Target, a DeoR family transcriptional regulator from Eubacterium (possibly one domain of it): MFQEERLYKIVELLEKEKSMTTQDIVETMGVSRDTARRDIIKLAKSGKVVRTHGGITLPQAARLPECYKLRINDKVEEKKRIANVAKDLIRSKDVCYLEASTAVLYLCYVCPTDIEAYSNSLNNVSILDQRRCSVNIIGGKLNHDNKKCQS
Starting binder, a 91-residue minibinder: QRRIVAVLDGVEPPDDDDDDDSDVAVLLIRFEDADRAEITIVADDRPPVTVTVPVSDIRDALREAKRVARENGFPLSPEMEEAREKIDRLQ

The site on the target combines a helical face (Glu78, Lys79, Ile82, Val85, Ala86, Leu89) with an exposed strand, Val95 to Leu98, and the loop after it, Glu99 to Ser101. The binder's first strand, residues 3 to 8, lies along that target strand and pairs with it backbone to backbone. Its second and third strands cover the helical face, and its second helix reaches Tyr97, Tyr118, Asn120 and Ile138 of the target. Every structure here is a computed model, and every change in binding is a model's judgment of a predicted interface, not a measurement.

The first design carries two substitutions, R3V in strand 1 and V24P in a loop. It is more likely to bind than the start, by the model, and becomes the running best. Arg3 had a salt bridge with the target's Asp94 and a side-chain hydrogen bond to the backbone of Ser92; Val3 gives up both but keeps its backbone pairing with Val95. Val24 touched Lys79 and Ile82, and Pro24 also reaches Lys75 and Glu78. That wider contact may outweigh the lost charge pairing, though the two substitutions are not separated.

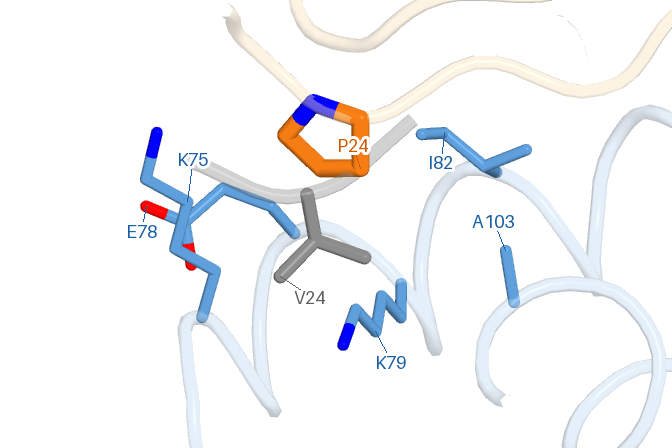
V24P in close-up, with the old side chain gray, the new one orange, and the target's Lys75, Glu78, Lys79, Ile82 and Ala103 blue. The close-ups each come from a single predicted structure, whose polar contacts are dashed; the text goes by what most predictions agree on, which may be fewer bonds.

Next come R2P, at the start of the binding strand, and A83G, in helix 2. This design is a poorer predicted binder than the running best. Arg2 lies against the target's Val95 and forms a salt bridge with Glu116; Pro2 keeps only the first contact. Residue 83 has no steady target contact before or after. Losing the charge pairing with Glu116 is a plausible cause.

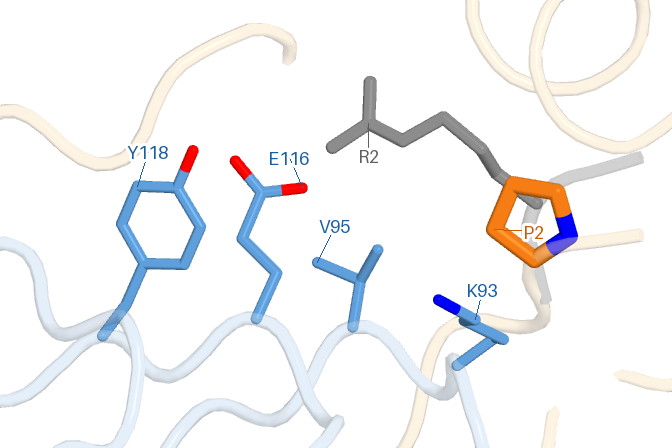
R2P in close-up, with the target's Lys93, Val95, Glu116 and Tyr118.

A6S in strand 1 is then combined with K86M in helix 2. The model rates the design less likely to bind. Ser6 gains a hydrogen bond to the target's Glu99. Met86 stays on Tyr97 and Ile138 but loses Asn120 and the hydrogen bond Lys86 makes to Ser151. The pose also shifts, and Val5 loses its backbone pairing with Val95. That loss in the central strand probably costs more than Ser6 gains.

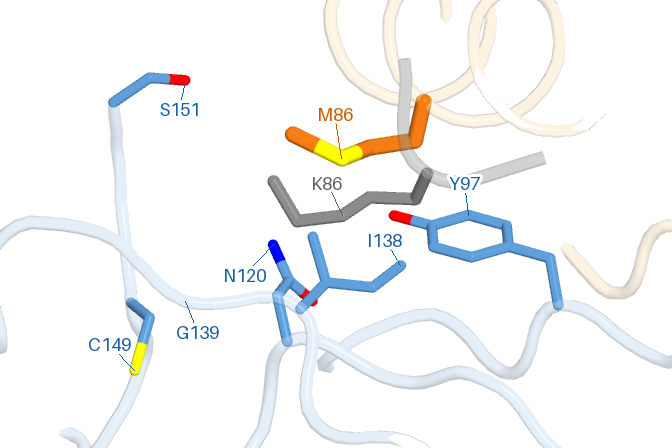
K86M in close-up, with the target's Tyr97, Asn120, Ile138, Gly139, Cys149 and Ser151.

Another design pairs I4V in strand 1 with R89I in helix 2. Against the running best, it is a poorer predicted binder. Ile4 rests on the target's Val95, whereas Val4 only grazes Tyr97; Arg89 lies against Ile138, and Ile89 has no steady contact. Asp9 also loses its backbone hydrogen bond to Glu99. Valine is smaller than isoleucine, which may explain the lost contact at position 4.

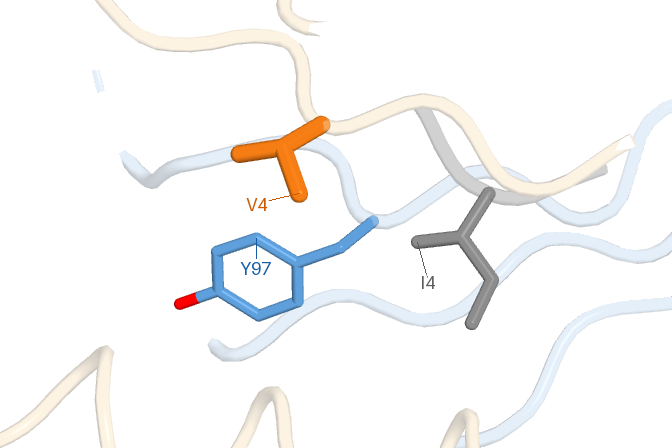
I4V in close-up, the old binder laid onto the new pose, with the target's Tyr97.

Four substitutions follow: V5I in strand 1, P24E in the loop, V42I in strand 3 and R89I in helix 2. The result is less likely to bind, by the model. Ile5 gains Ile90, Cys96, Leu98 and Leu107 on the target but no longer pairs with Val95, and Ile42 extends its contact to Leu89. Ile89 again loses Ile138. The pose shifts, and Val7 gives up its pairing with Tyr97. Glu24 now sits against the target's Glu78, and this meeting of like charges may contribute.

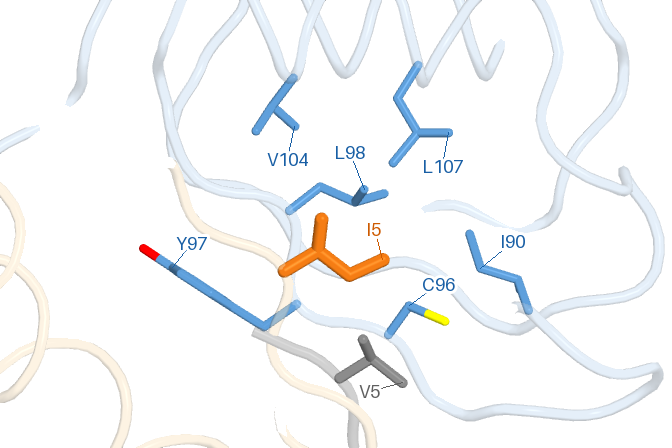
V5I in close-up, the old binder laid onto the new pose, with the target's Ile90, Cys96, Tyr97, Leu98, Val104 and Leu107.

The next design has R2G, D19L, D20E and P24R, all in loops. It is a far poorer predicted binder than the running best. Gly2 loses the salt bridge with Glu116 and nearly all contact with Val95. Leu19 gains the target's Arg51 and Arg71, while Glu20 only skims His53 and Lys75. Arg24 gives up Pro24's broad contact and sits near Lys75, where like charges should repel. The pose shifts, and Leu8 comes away from Tyr97 and Glu99. No single substitution can be blamed.

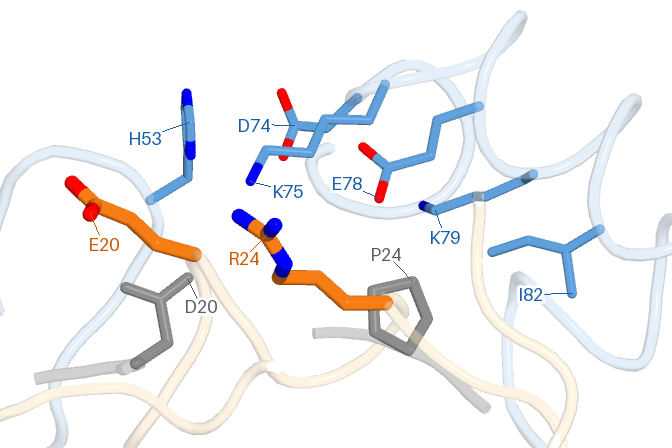
P24R and D20E in close-up, with the target's His53, Asp74, Lys75, Glu78, Lys79 and Ile82.

I4Q and D9N in strand 1 are tried with E82I and R89Q in helix 2. The model sees no real change in binding, so the running best stays. Gln4 still rests on the target's Val95 and adds hydrogen bonds to its backbone, while Val3 loses its pairing there. Asn9 keeps both the backbone hydrogen bond to Glu99 and the contact with Ser101. Ile82 and Gln89 make only light contact. Gains and losses may simply cancel.

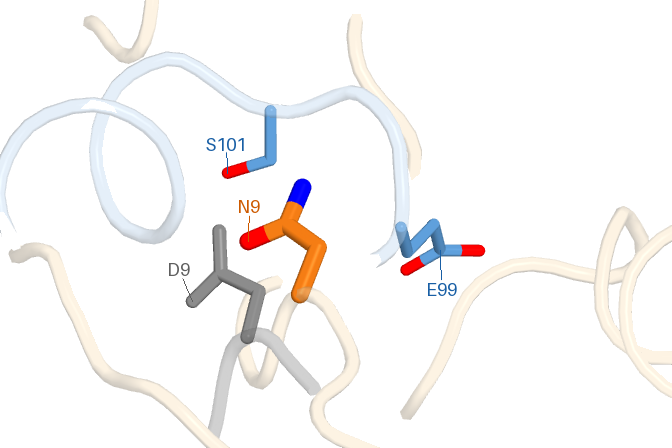
D9N in close-up, with the target's Glu99 and Ser101.

V3P, L8G and D9N fall in strand 1, and V26L in strand 2. Together they make a poorer predicted binder. Leu26 adds the target's Val104 and Leu107 to its contacts. Pro3 loses its backbone pairing with Val95, as does Val5, though Ile4 and Ala6 take up new pairings. Asn9 loses the backbone hydrogen bond to Glu99 this time. Gly8 has no side chain to hold Leu8's place against Tyr97 and Glu99, a likely part of the cost.

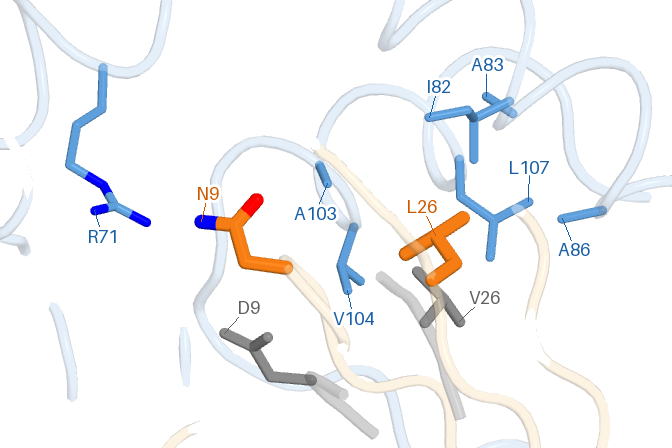
V26L and D9N in close-up, with the target's Arg71, Ile82, Ala83, Ala86, Ala103, Val104 and Leu107.

In the following design, R2V and V5T alter the start of the binding strand, and E82M and L90M alter helix 2. By the model, it is less likely to bind than the running best. Val2 lacks the charge that pairs with the target's Glu116. Thr5 gains a side-chain hydrogen bond to the backbone of Tyr97 but loses its pairing with Val95. Met82 has no steady contact; Met90 keeps Leu90's contacts and adds Cys96. The pairing moves to Gln1 and Val3, and Val7 leaves Leu98. This displaced strand is the likeliest cause, whichever substitution produces it.

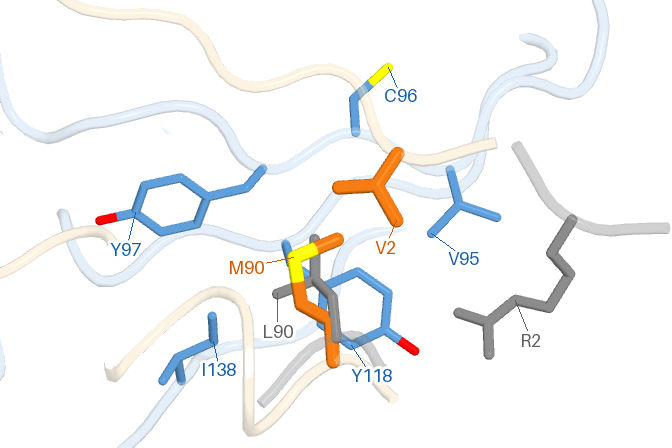
L90M and R2V in close-up, the old binder laid onto the new pose, with the target's Val95, Cys96, Tyr97, Tyr118 and Ile138.

V7T in strand 1 is joined by E82Y in helix 2, and the predicted binding is again poorer. Val7 sits on the target's Leu98 and Val104 and pairs with Tyr97 and Glu99. Thr7 keeps only the backbone hydrogen bond to Glu99 and turns up against Ser101. Tyr82 finds no steady contact. The pose shifts, with Gln1 and Val3 again taking over the pairing. Threonine is more polar than valine, which may suit it less to this greasy spot.

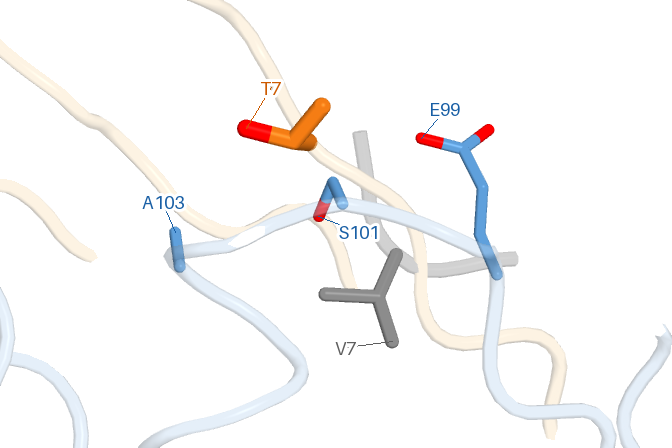
V7T in close-up, the old binder laid onto the new pose, with the target's Glu99, Ser101 and Ala103.

A43F, beside strand 3, is combined with E82R in helix 2. This one is also less likely to bind, according to the model. Despite its size, Phe43 touches the target's Ile82 as lightly as Ala43 does. Glu82 lies lightly among Asn120, Lys148 and Ser151, while Arg82 meets only Gln150. Ile4 and Leu90 both lose Val95. Putting a positive charge where Glu82 faced Lys148 may hurt.

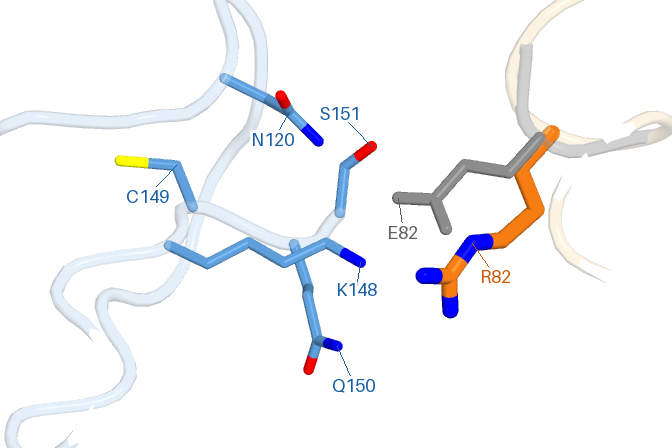
E82R in close-up, with the target's Asn120, Lys148, Cys149, Gln150 and Ser151.

D9N returns, now with K86A in helix 2. The design is level with the running best in predicted binding and does not replace it. Asn9 keeps the backbone hydrogen bond to the target's Glu99 and the contact with Ser101. Ala86 loses Asn120 and the hydrogen bond to Ser151 but still touches Tyr97 and Ile138. Those retained contacts may be why so little changes.

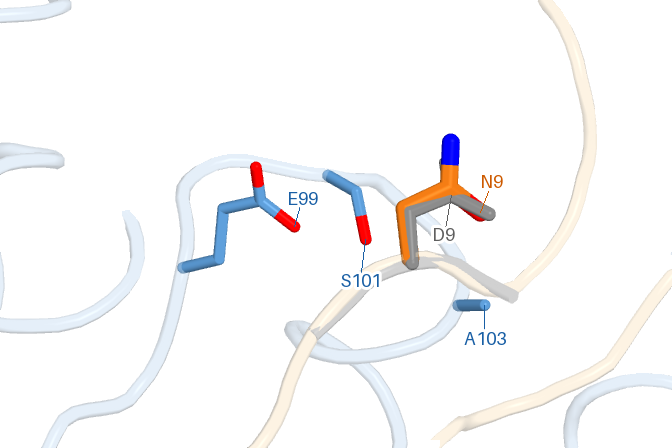
D9N in close-up, with the target's Glu99, Ser101 and Ala103.

The next four substitutions are A25N in a loop, V42I in strand 3, D57S away from the target and E79R in the loop before helix 2. This design is a better predicted binder and becomes the running best, so all four are carried forward. Ile42 keeps Ile82, Val85 and Ala86 on the target and adds Leu89. Glu79 paired with Lys148 but sat near Glu99; Arg79 reverses this, pairing with Glu99 near Lys148. Asp20 gains a salt bridge with Arg71, while Ile4 loses Val95. Ile42's extra nonpolar contact may help, but nothing isolates it.

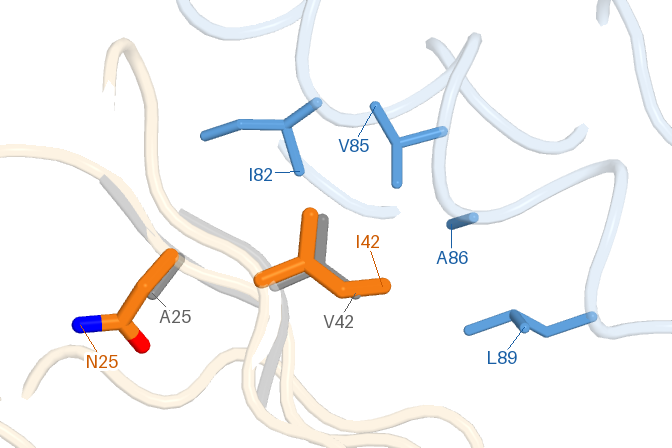
V42I and A25N in close-up, with the target's Ile82, Val85, Ala86 and Leu89.

On this new background, D9R is tried with F31Q in strand 2. The model finds the design less likely to bind. Arg9 forms a salt bridge with the target's Glu99 but loses Asp9's backbone hydrogen bond there and its contacts with Ser101. Residue 31 has no steady contact in either form. The pose shifts, and Val5 loses its pairing with Val95. The new salt bridge apparently does not make up for the disturbed strand.

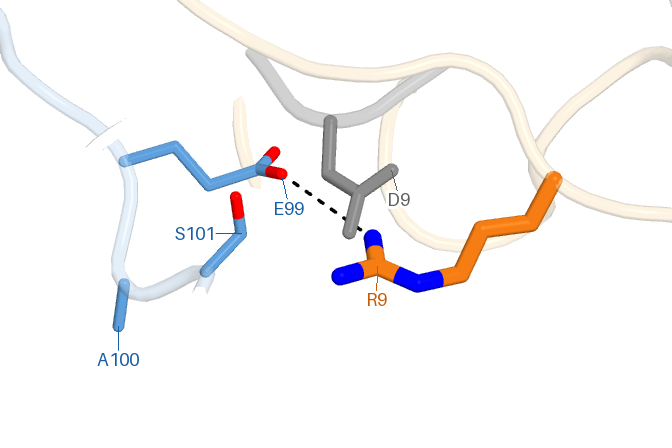
D9R in close-up, the old binder laid onto the new pose, with the target's Glu99, Ala100 and Ser101.

D9R appears once more, beside L8I in strand 1. Again the design is a poorer predicted binder than the running best. Ile8 keeps the target's Glu99 but loses Tyr97. Arg9 now rests on Ser101 without any hydrogen bond to Glu99. Two salt bridges also vanish, Asp20 with Arg71 and Arg79 with Glu99, and their loss is a reasonable explanation.

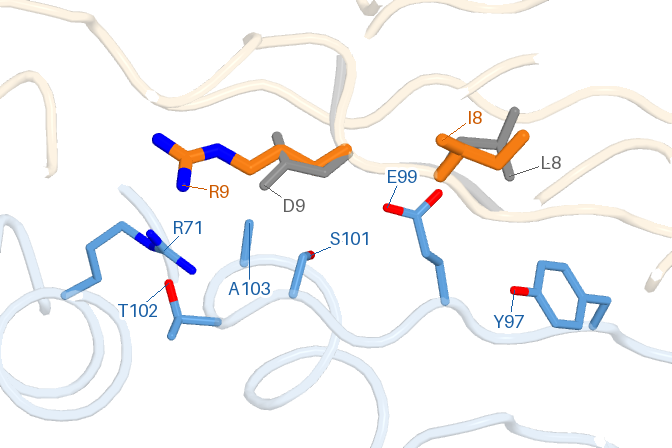
D9R and L8I in close-up, with the target's Arg71, Tyr97, Glu99, Ser101, Thr102 and Ala103.

The running best therefore stands as the best design overall, with R3V, V24P, A25N, V42I, D57S and E79R relative to the start.

Best design: QRVIVAVLDGVEPPDDDDDDDSDPNVLLIRFEDADRAEITIIADDRPPVTVTVPVSSIRDALREAKRVARENGFPLSPRMEEAREKIDRLQ

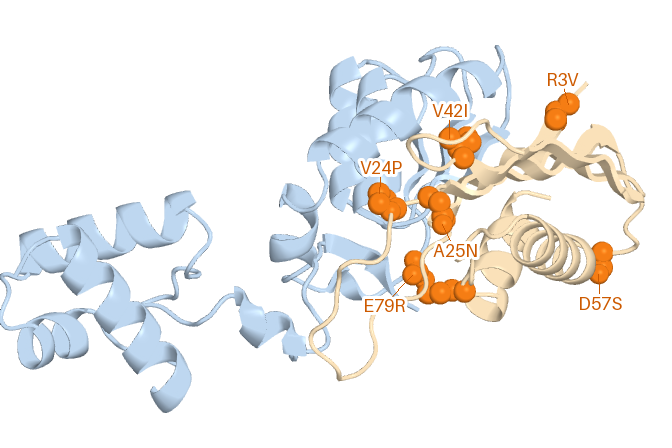
The whole final complex, target pale blue and binder pale orange, with the side chains that differ from the start as orange spheres.

What the predictions favor is, first, a binder strand that stays paired with the target's Val95, Tyr97 and Glu99. Valine at positions 3, 5 and 7 goes with that pairing in the best design; the replacements tried from there (proline at 3, isoleucine or threonine at 5, threonine at 7) all sit in poorer designs. Leucine at 8 covers Tyr97 and Glu99 better than glycine or isoleucine. Position 4 is more forgiving, since glutamine appears in a design that holds level. At 9, asparagine can stand in for aspartate, but arginine fares worse in both its designs.

Against the helical face, the target seems to want compact nonpolar side chains: proline at 24, where both charged replacements accompany poorer predictions, and isoleucine at 42, which reaches Leu89 but appears in one poorer design as well as the best one. Around the rim, charge should be matched to the neighbors. Arg2 can face Glu116, Arg79 can pair with Glu99, and Glu82 suits Lys148 better than arginine does. Lys86 can shrink to alanine at little predicted cost. Most of these substitutions were tested in company, so each is a lead rather than a proven rule. The clearest thing to avoid is any change that shifts the first strand, because new contacts elsewhere never make up for it in these predictions.